Side-chain edits in a minibinder against a MarR family regulator

The starting design was a 91-residue minibinder modelled with two helices against the C-terminal region of its target, a MarR family transcriptional regulator from Pseudomonadota.

Target sequence: MRDVTTPSPEPSKAEAEVSDAGKDADVATAAGASGASVTAGMDYVFAEQVGYLLRRAYQRHLAIFQNNAAVDNLTAVQFATLCALDEEGSRSQAELVKATGVDQATIRGIVERLKARDLITLSKDPADGRKVIIAITAEGRSVLRAMTPCAFKSSEDTLEPLNPAERLALLHTLRKIADVDGAD

Starting binder sequence: SNAALESNSSEEEQRDQLALLRVVLADATTRLFRALKSGKASEKRIRYLQAQIARVIDVYQRISDKNKLEGVMTVEEAVAEAVRIAEEATQ

This is the structural model for those sequences.
Amino acid sequence: MRDVTTPSPEPSKAEAEVSDAGKDADVATAAGASGASVTAGMDYVFAEQVGYLLRRAYQRHLAIFQNNAAVDNLTAVQFATLCALDEEGSRSQAELVKATGVDQATIRGIVERLKARDLITLSKDPADGRKVIIAITAEGRSVLRAMTPCAFKSSEDTLEPLNPAERLALLHTLRKIADVDGAD
Amino acid sequence: SNAALESNSSEEEQRDQLALLRVVLADATTRLFRALKSGKASEKRIRYLQAQIARVIDVYQRISDKNKLEGVMTVEEAVAEAVRIAEEATQ
Repeated sequence: MRDVTTPSPEPSKAEAEVSDAGKDADVATAAGASGASVTAGMDYVFAEQVGYLLRRAYQRHLAIFQNNAAVDNLTAVQFATLCALDEEGSRSQAELVKATGVDQATIRGIVERLKARDLITLSKDPADGRKVIIAITAEGRSVLRAMTPCAFKSSEDTLEPLNPAERLALLHTLRKIADVDGAD
Repeated sequence: SNAALESNSSEEEQRDQLALLRVVLADATTRLFRALKSGKASEKRIRYLQAQIARVIDVYQRISDKNKLEGVMTVEEAVAEAVRIAEEATQ
């Protein structure tokens, strides 16, 4: 079987057999241990859930952005990080996490890569020597300027299956979900 | 983009778009009215909601004007509807 090296399509088999309830197999699961899907019995279809759909749409957007980024090969998240720095001058790492919605560990890796390319500078906060202040450089702004047309095209390509009303509705409803924590 | 607005959409699809835009307009207007009435919303949130409403109005007008659709609300009527809904929702 050429698919032996790709086992991910069979997670339900592992769940049915790994439950290790040899005694319970007699009672609970003459039908259940046969590999019947647990969530289907509860009318839960994972591929219809918002989390799955958001992940699929986002992964499509990241791939589109990467394909359109012909000049400097920044990822979508690296580009967004530079944008956040350009908008507010300088930021701490915690402020970048808040501004981008990207987790702290990922932000640290991005900052390292952007610094290595001289797109940002790091300095210590005079008021708190443990706090690092991150600022965009002139080269960082030059990269933003060069990539902004690609970023616009990436948004257009991502939204291509949608008509104008659907695009506005999507962005409106996504904003509603994203802003649940803050009025601003 | 202009390309999306210039697609060869059927008259039925264009009516569906206008109907969807009325839903978005009413909800965005309601959210704006709540934000203003609460007194707690940031200036940034108020400006975002206003800009969003303006974009919906612009797209609505472009679709209705370009396609000369009969039997649909004018943009002025759609705005009046959204305001009435928002006023009821925030009383």

From binder helix 1, Gln17, Leu20, Leu21, Val24, Asp27 and Arg31 lay along the target between Asn163 and Lys176. From helix 2, Tyr48 met target Arg175, Gln52 met His172, and Val56 and Val59 rested against Leu168. All structures and effects on binding described here were computed, not measured in a laboratory. Each trial was compared with the parent, meaning the best design up to that point.

1. The edit was V56W, and the predicted verdict was a loss. Binder Val56, in helix 2, had leaned on target Leu168. Tryptophan kept that contact and also reached His172, so the contacts alone did not explain the result. The large ring may have fitted poorly where a compact side chain had sufficed. Val56 stayed.

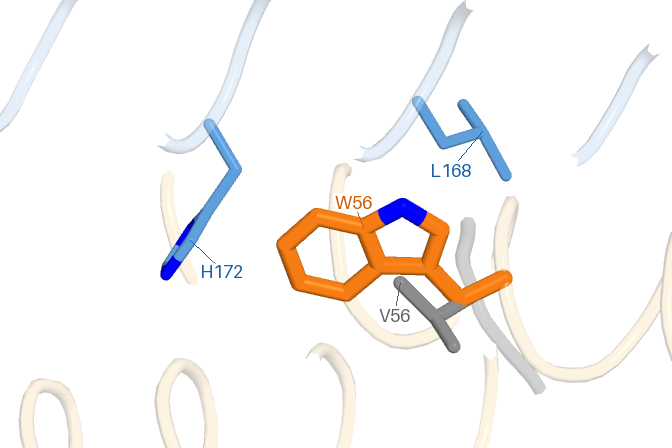
V56W beside target Leu168 and His172, with the old side chain in gray, the new one in orange and target residues in blue. Throughout, dashed lines are the polar contacts of just the one model drawn; a bond that most other predictions lack is treated as absent in the text.

2. V59P seemed to diminish predicted affinity sharply. Binder Val59 had also touched target Leu168, and the variant could not be placed reliably on the target. Proline lacks the backbone NH that a helix needs for hydrogen bonding, so it probably disturbed helix 2. The edit was dropped.

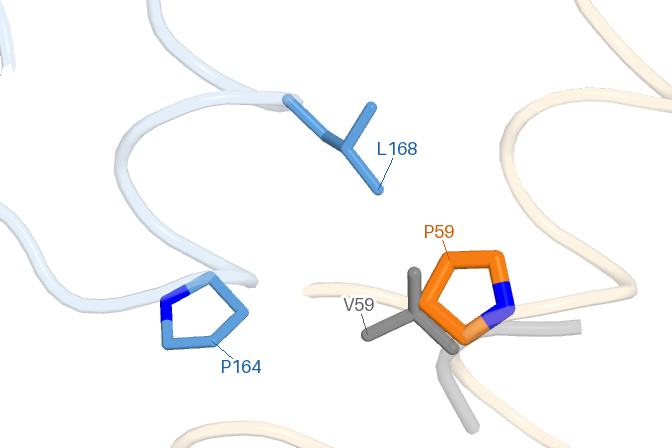
V59P with target Pro164 and Leu168.

3. The binder bearing Q17S was predicted to engage the target about as tightly as the parent. In helix 1, Gln17 had lain against target Asn163 and Ala165 and hydrogen-bonded to the Ala165 backbone. The shorter serine only grazed those residues, which suggested that the hydrogen bond was dispensable. The parent kept Gln17.

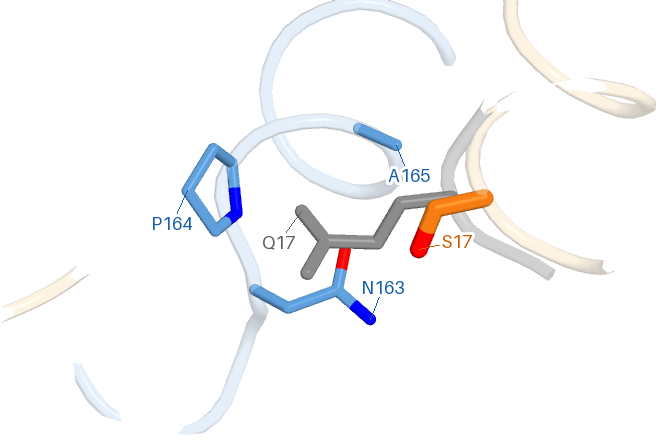
Q17S with target Asn163, Pro164 and Ala165.

4. The computed outcome of R45V with Q52N was a large loss. In binder helix 2, Arg45 had formed a salt bridge with target Asp179 and touched Asp184, while Gln52 had hydrogen-bonded to target His172. No dependable bound arrangement emerged for the variant. Valine cannot form that bridge and asparagine has less reach than glutamine, but either edit or both could have been responsible. Neither was kept.

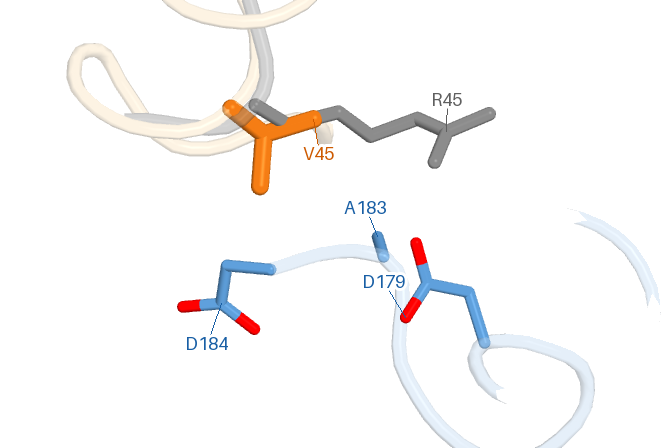
R45V with target Asp179, Ala183 and Asp184, the variant overlaid on the parent's pose.

5. For L5A, the predicted verdict was neutral. Neither leucine nor alanine at this binder loop position held a lasting contact with the target. Elsewhere, binder Arg31 gained a salt bridge to target Asp184 and binder Arg45 met target Asp181, without evident benefit. Leu5 stayed.

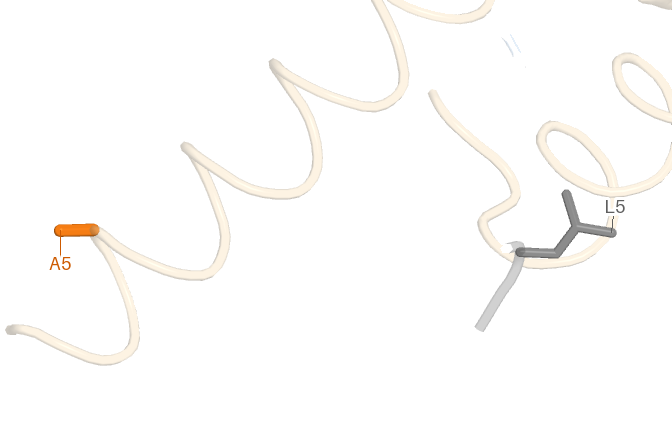
L5A with the parent overlaid on the new pose and no target residue near enough to draw.

6. R31M seemed to enhance predicted affinity. Binder Arg31, in helix 1, had pressed against target Lys176, putting two positive charges close together. Methionine kept the contact with an uncharged side chain, so relief of repulsion was the likely explanation. This variant became the parent.

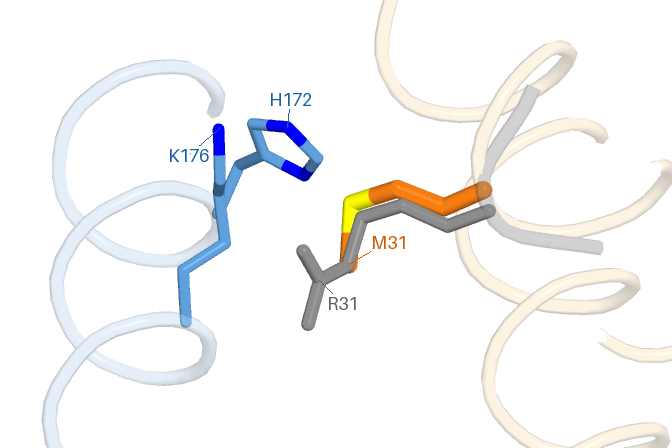
R31M with target His172 and Lys176.

7. The binder bearing D27Q and K44R was predicted to engage the target far less tightly than the parent. In helix 1, Asp27 had rested against target His172, hydrogen-bonded to it and formed a salt bridge with Lys176. Glutamine preserved only the hydrogen bond. In helix 2, Lys44 had just brushed target Asp184, and arginine made similarly faint contact with Asp184 and Glu88. The missing salt bridge was a plausible cause, although the edits were not tested separately. Both were dropped.

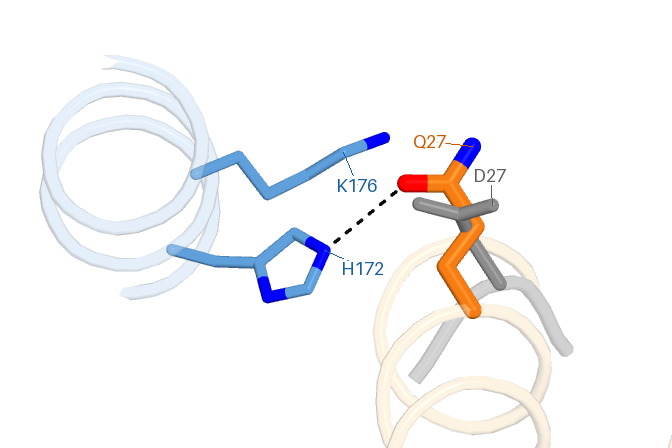
D27Q with target His172 and Lys176.

8. The modelled outcome of S9Y was an improvement. Ser9, in the binder's N-terminal loop, had made no consistent target contact. Tyrosine settled against target Asn163 and Pro164, and binder Ala4 now met target Arg167. Aromatic rings often sit well against proline, and this one may have helped hold the loop on the target. S9Y was carried forward alongside R31M.

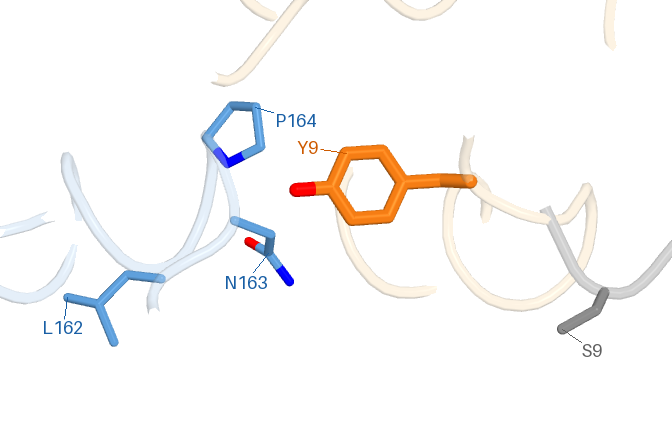
S9Y with target Leu162, Asn163 and Pro164, the parent overlaid on the new pose.

9. A4K drew a neutral verdict in the prediction. Binder Ala4, in the same loop, had touched target Pro164 and Arg167. Lysine kept both, added Asn163, and formed a salt bridge with target Glu160 and a hydrogen bond to its backbone. It also brought positive charge near Arg167, which may have offset those gains. Ala4 stayed.

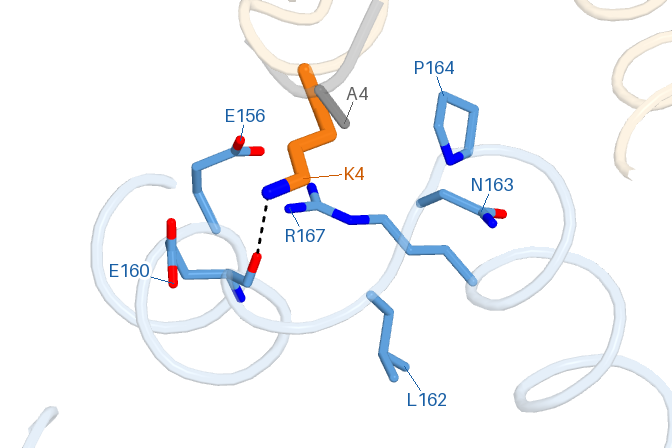
A4K with target Glu156, Glu160, Leu162, Asn163, Pro164 and Arg167.

10. Y48R seemed to leave predicted affinity intact. Binder Tyr48, in helix 2, had lain along target Arg175. Arginine kept that contact and added a salt bridge to target Asp179, but placed its own charge beside Arg175. Attraction and repulsion perhaps cancelled, and Tyr48 was retained.

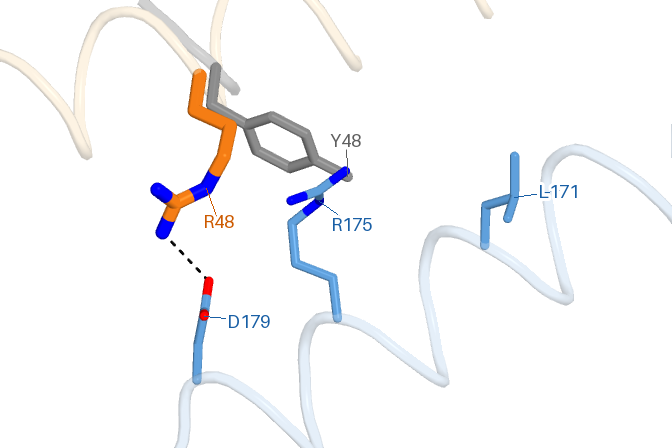
Y48R with target Leu171, Arg175 and Asp179.

11. The binder bearing Q17L was predicted to hold the target far less tightly than the parent. Binder Gln17 had been in contact with target Asn163 and Ala165, whereas the leucine variant had no trustworthy placement. Since serine had been tolerated in an earlier parent, this spot may suit a polar side chain better than a branched hydrophobic one, though no contacts were available to confirm that. The edit was discarded.

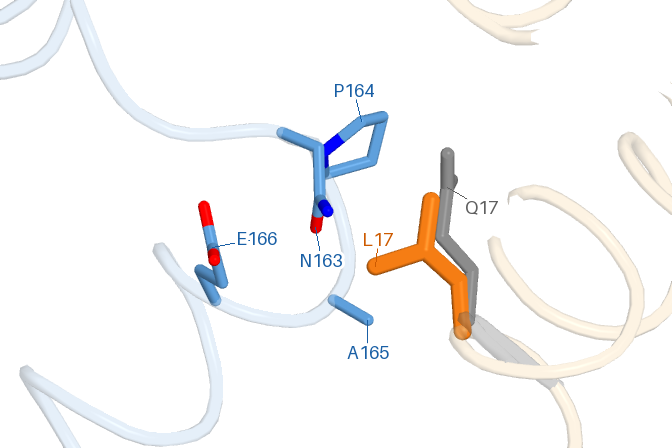
Q17L with target Asn163, Pro164, Ala165 and Glu166, the variant overlaid on the parent's pose.

12. The computed outcome of A41Y was essentially no change. Binder Ala41, in a loop ahead of helix 2, had skimmed target Asp184, and tyrosine leaned on Ala183 instead. Binder Lys44 also gained a salt bridge to target Glu87, and binder Arg45 a contact with target Asp179. Chain ends are often mobile, so extra contact with the target's tail may have been worth little. Ala41 stayed.

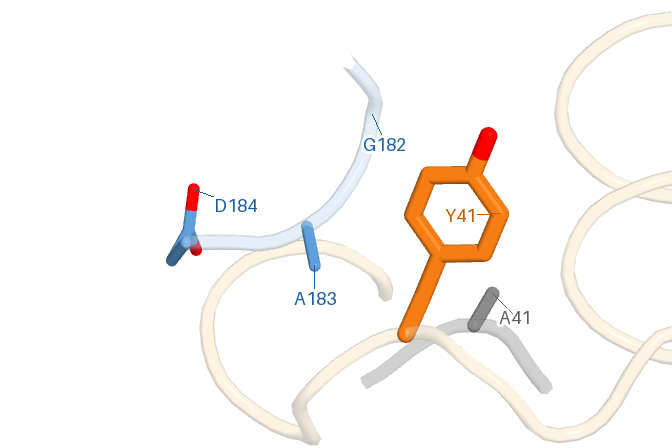
A41Y with target Gly182, Ala183 and Asp184.

13. For S7R with Q52F, the predicted verdict was a gain. In the binder's loop, Ser7 had lacked a stable partner, while arginine formed a salt bridge with target Glu160 and a hydrogen bond to its backbone, despite lying near target Arg167. In helix 2, Gln52 had by now only a glancing contact with target His172, while phenylalanine rested against both His172 and Leu168. Binder Asn2 also gained contact with target Pro164, binder Ala4 with target Asn163, and binder Ala3 made a backbone hydrogen bond to target Glu156. Binder Arg55 lost its contact with target Leu168. A better anchored loop, fuller hydrophobic coverage or both could have explained the gain. The two edits were carried forward together.

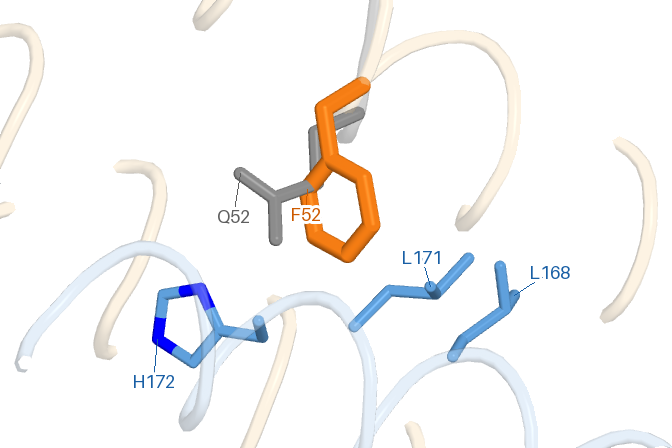
Q52F with target Leu168, Leu171 and His172.

14. M31G seemed to leave modelled affinity intact. Binder Met31 had touched target Lys176, and glycine made no lasting contact. That supported the inference that R31M had helped by removing a positive charge, with methionine's own contact adding little. The parent kept Met31.

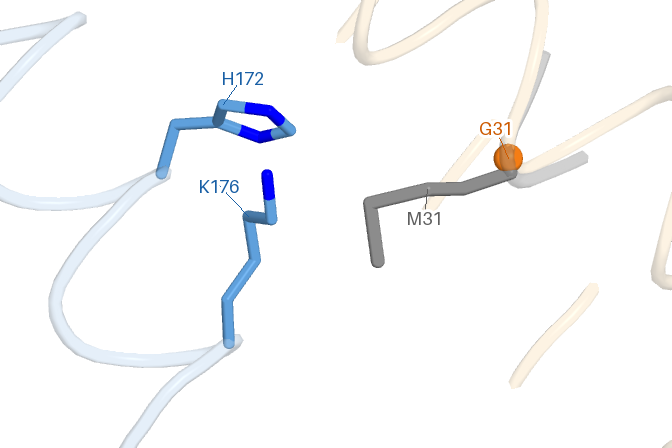
M31G with target His172 and Lys176.

15. The binder bearing L5M was predicted to engage the target about as tightly as the parent. Binder Leu5 now lay against target Pro164, and methionine, similarly sized and nonpolar, did the same. Binder Asn2 traded its packing against Pro164 for a hydrogen bond to target Arg167, apparently an even exchange. Leu5 stayed.

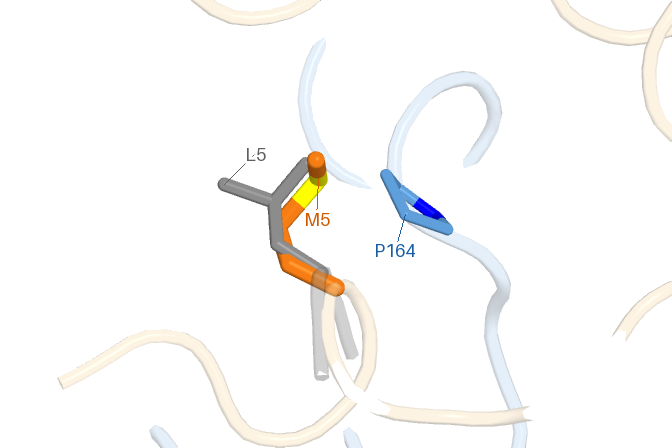
L5M with target Pro164.

The best design overall came from trial 13 and carried S7R, S9Y, R31M and Q52F. Its predicted binding ranked far above that of the start, and its interface was modelled with confidence.

Final binder sequence: SNAALERNYSEEEQRDQLALLRVVLADATTMLFRALKSGKASEKRIRYLQAFIARVIDVYQRISDKNKLEGVMTVEEAVAEAVRIAEEATQ

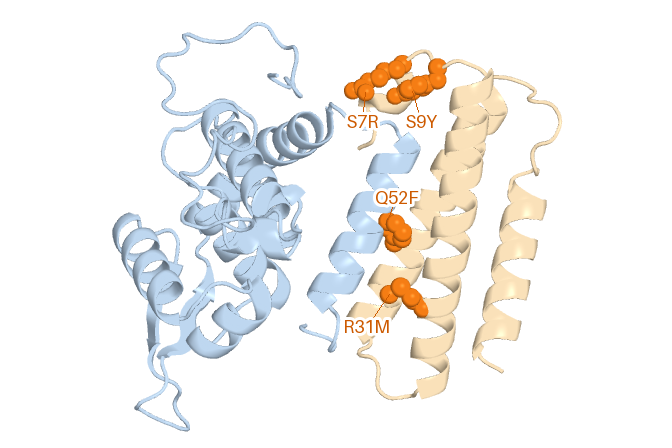
The whole final complex, with the target in pale blue, the binder in pale orange and side chains that differ from the start as orange spheres.

Against this target, the predictions favored a nonpolar binder face covering target Ala165, Leu168, Ala169 and His172. Binder Leu20, Leu21 and Val24, which were never varied, supplied it together with Phe52, Val56 and Val59. Beside target Lys176, the preferred arrangement was an acidic side chain at binder position 27 and an uncharged one at 31. In the binder's N-terminal loop, the predictions favored aromatic Tyr9 against target Asn163 and Pro164, with Arg7 reaching target Glu160. The evidence for Arg7, Asp27 and Phe52 came only from paired edits.

The predictions argued against tryptophan at binder position 56, proline at 59, arginine at 31 and leucine at 17, where polar glutamine or serine was acceptable. They also disfavored the pairs R45V with Q52N and D27Q with K44R. Extra contacts with the target's tail brought no predicted benefit, nor did the salt bridges from binder positions 4 and 48, each of which put a positive charge beside a target arginine.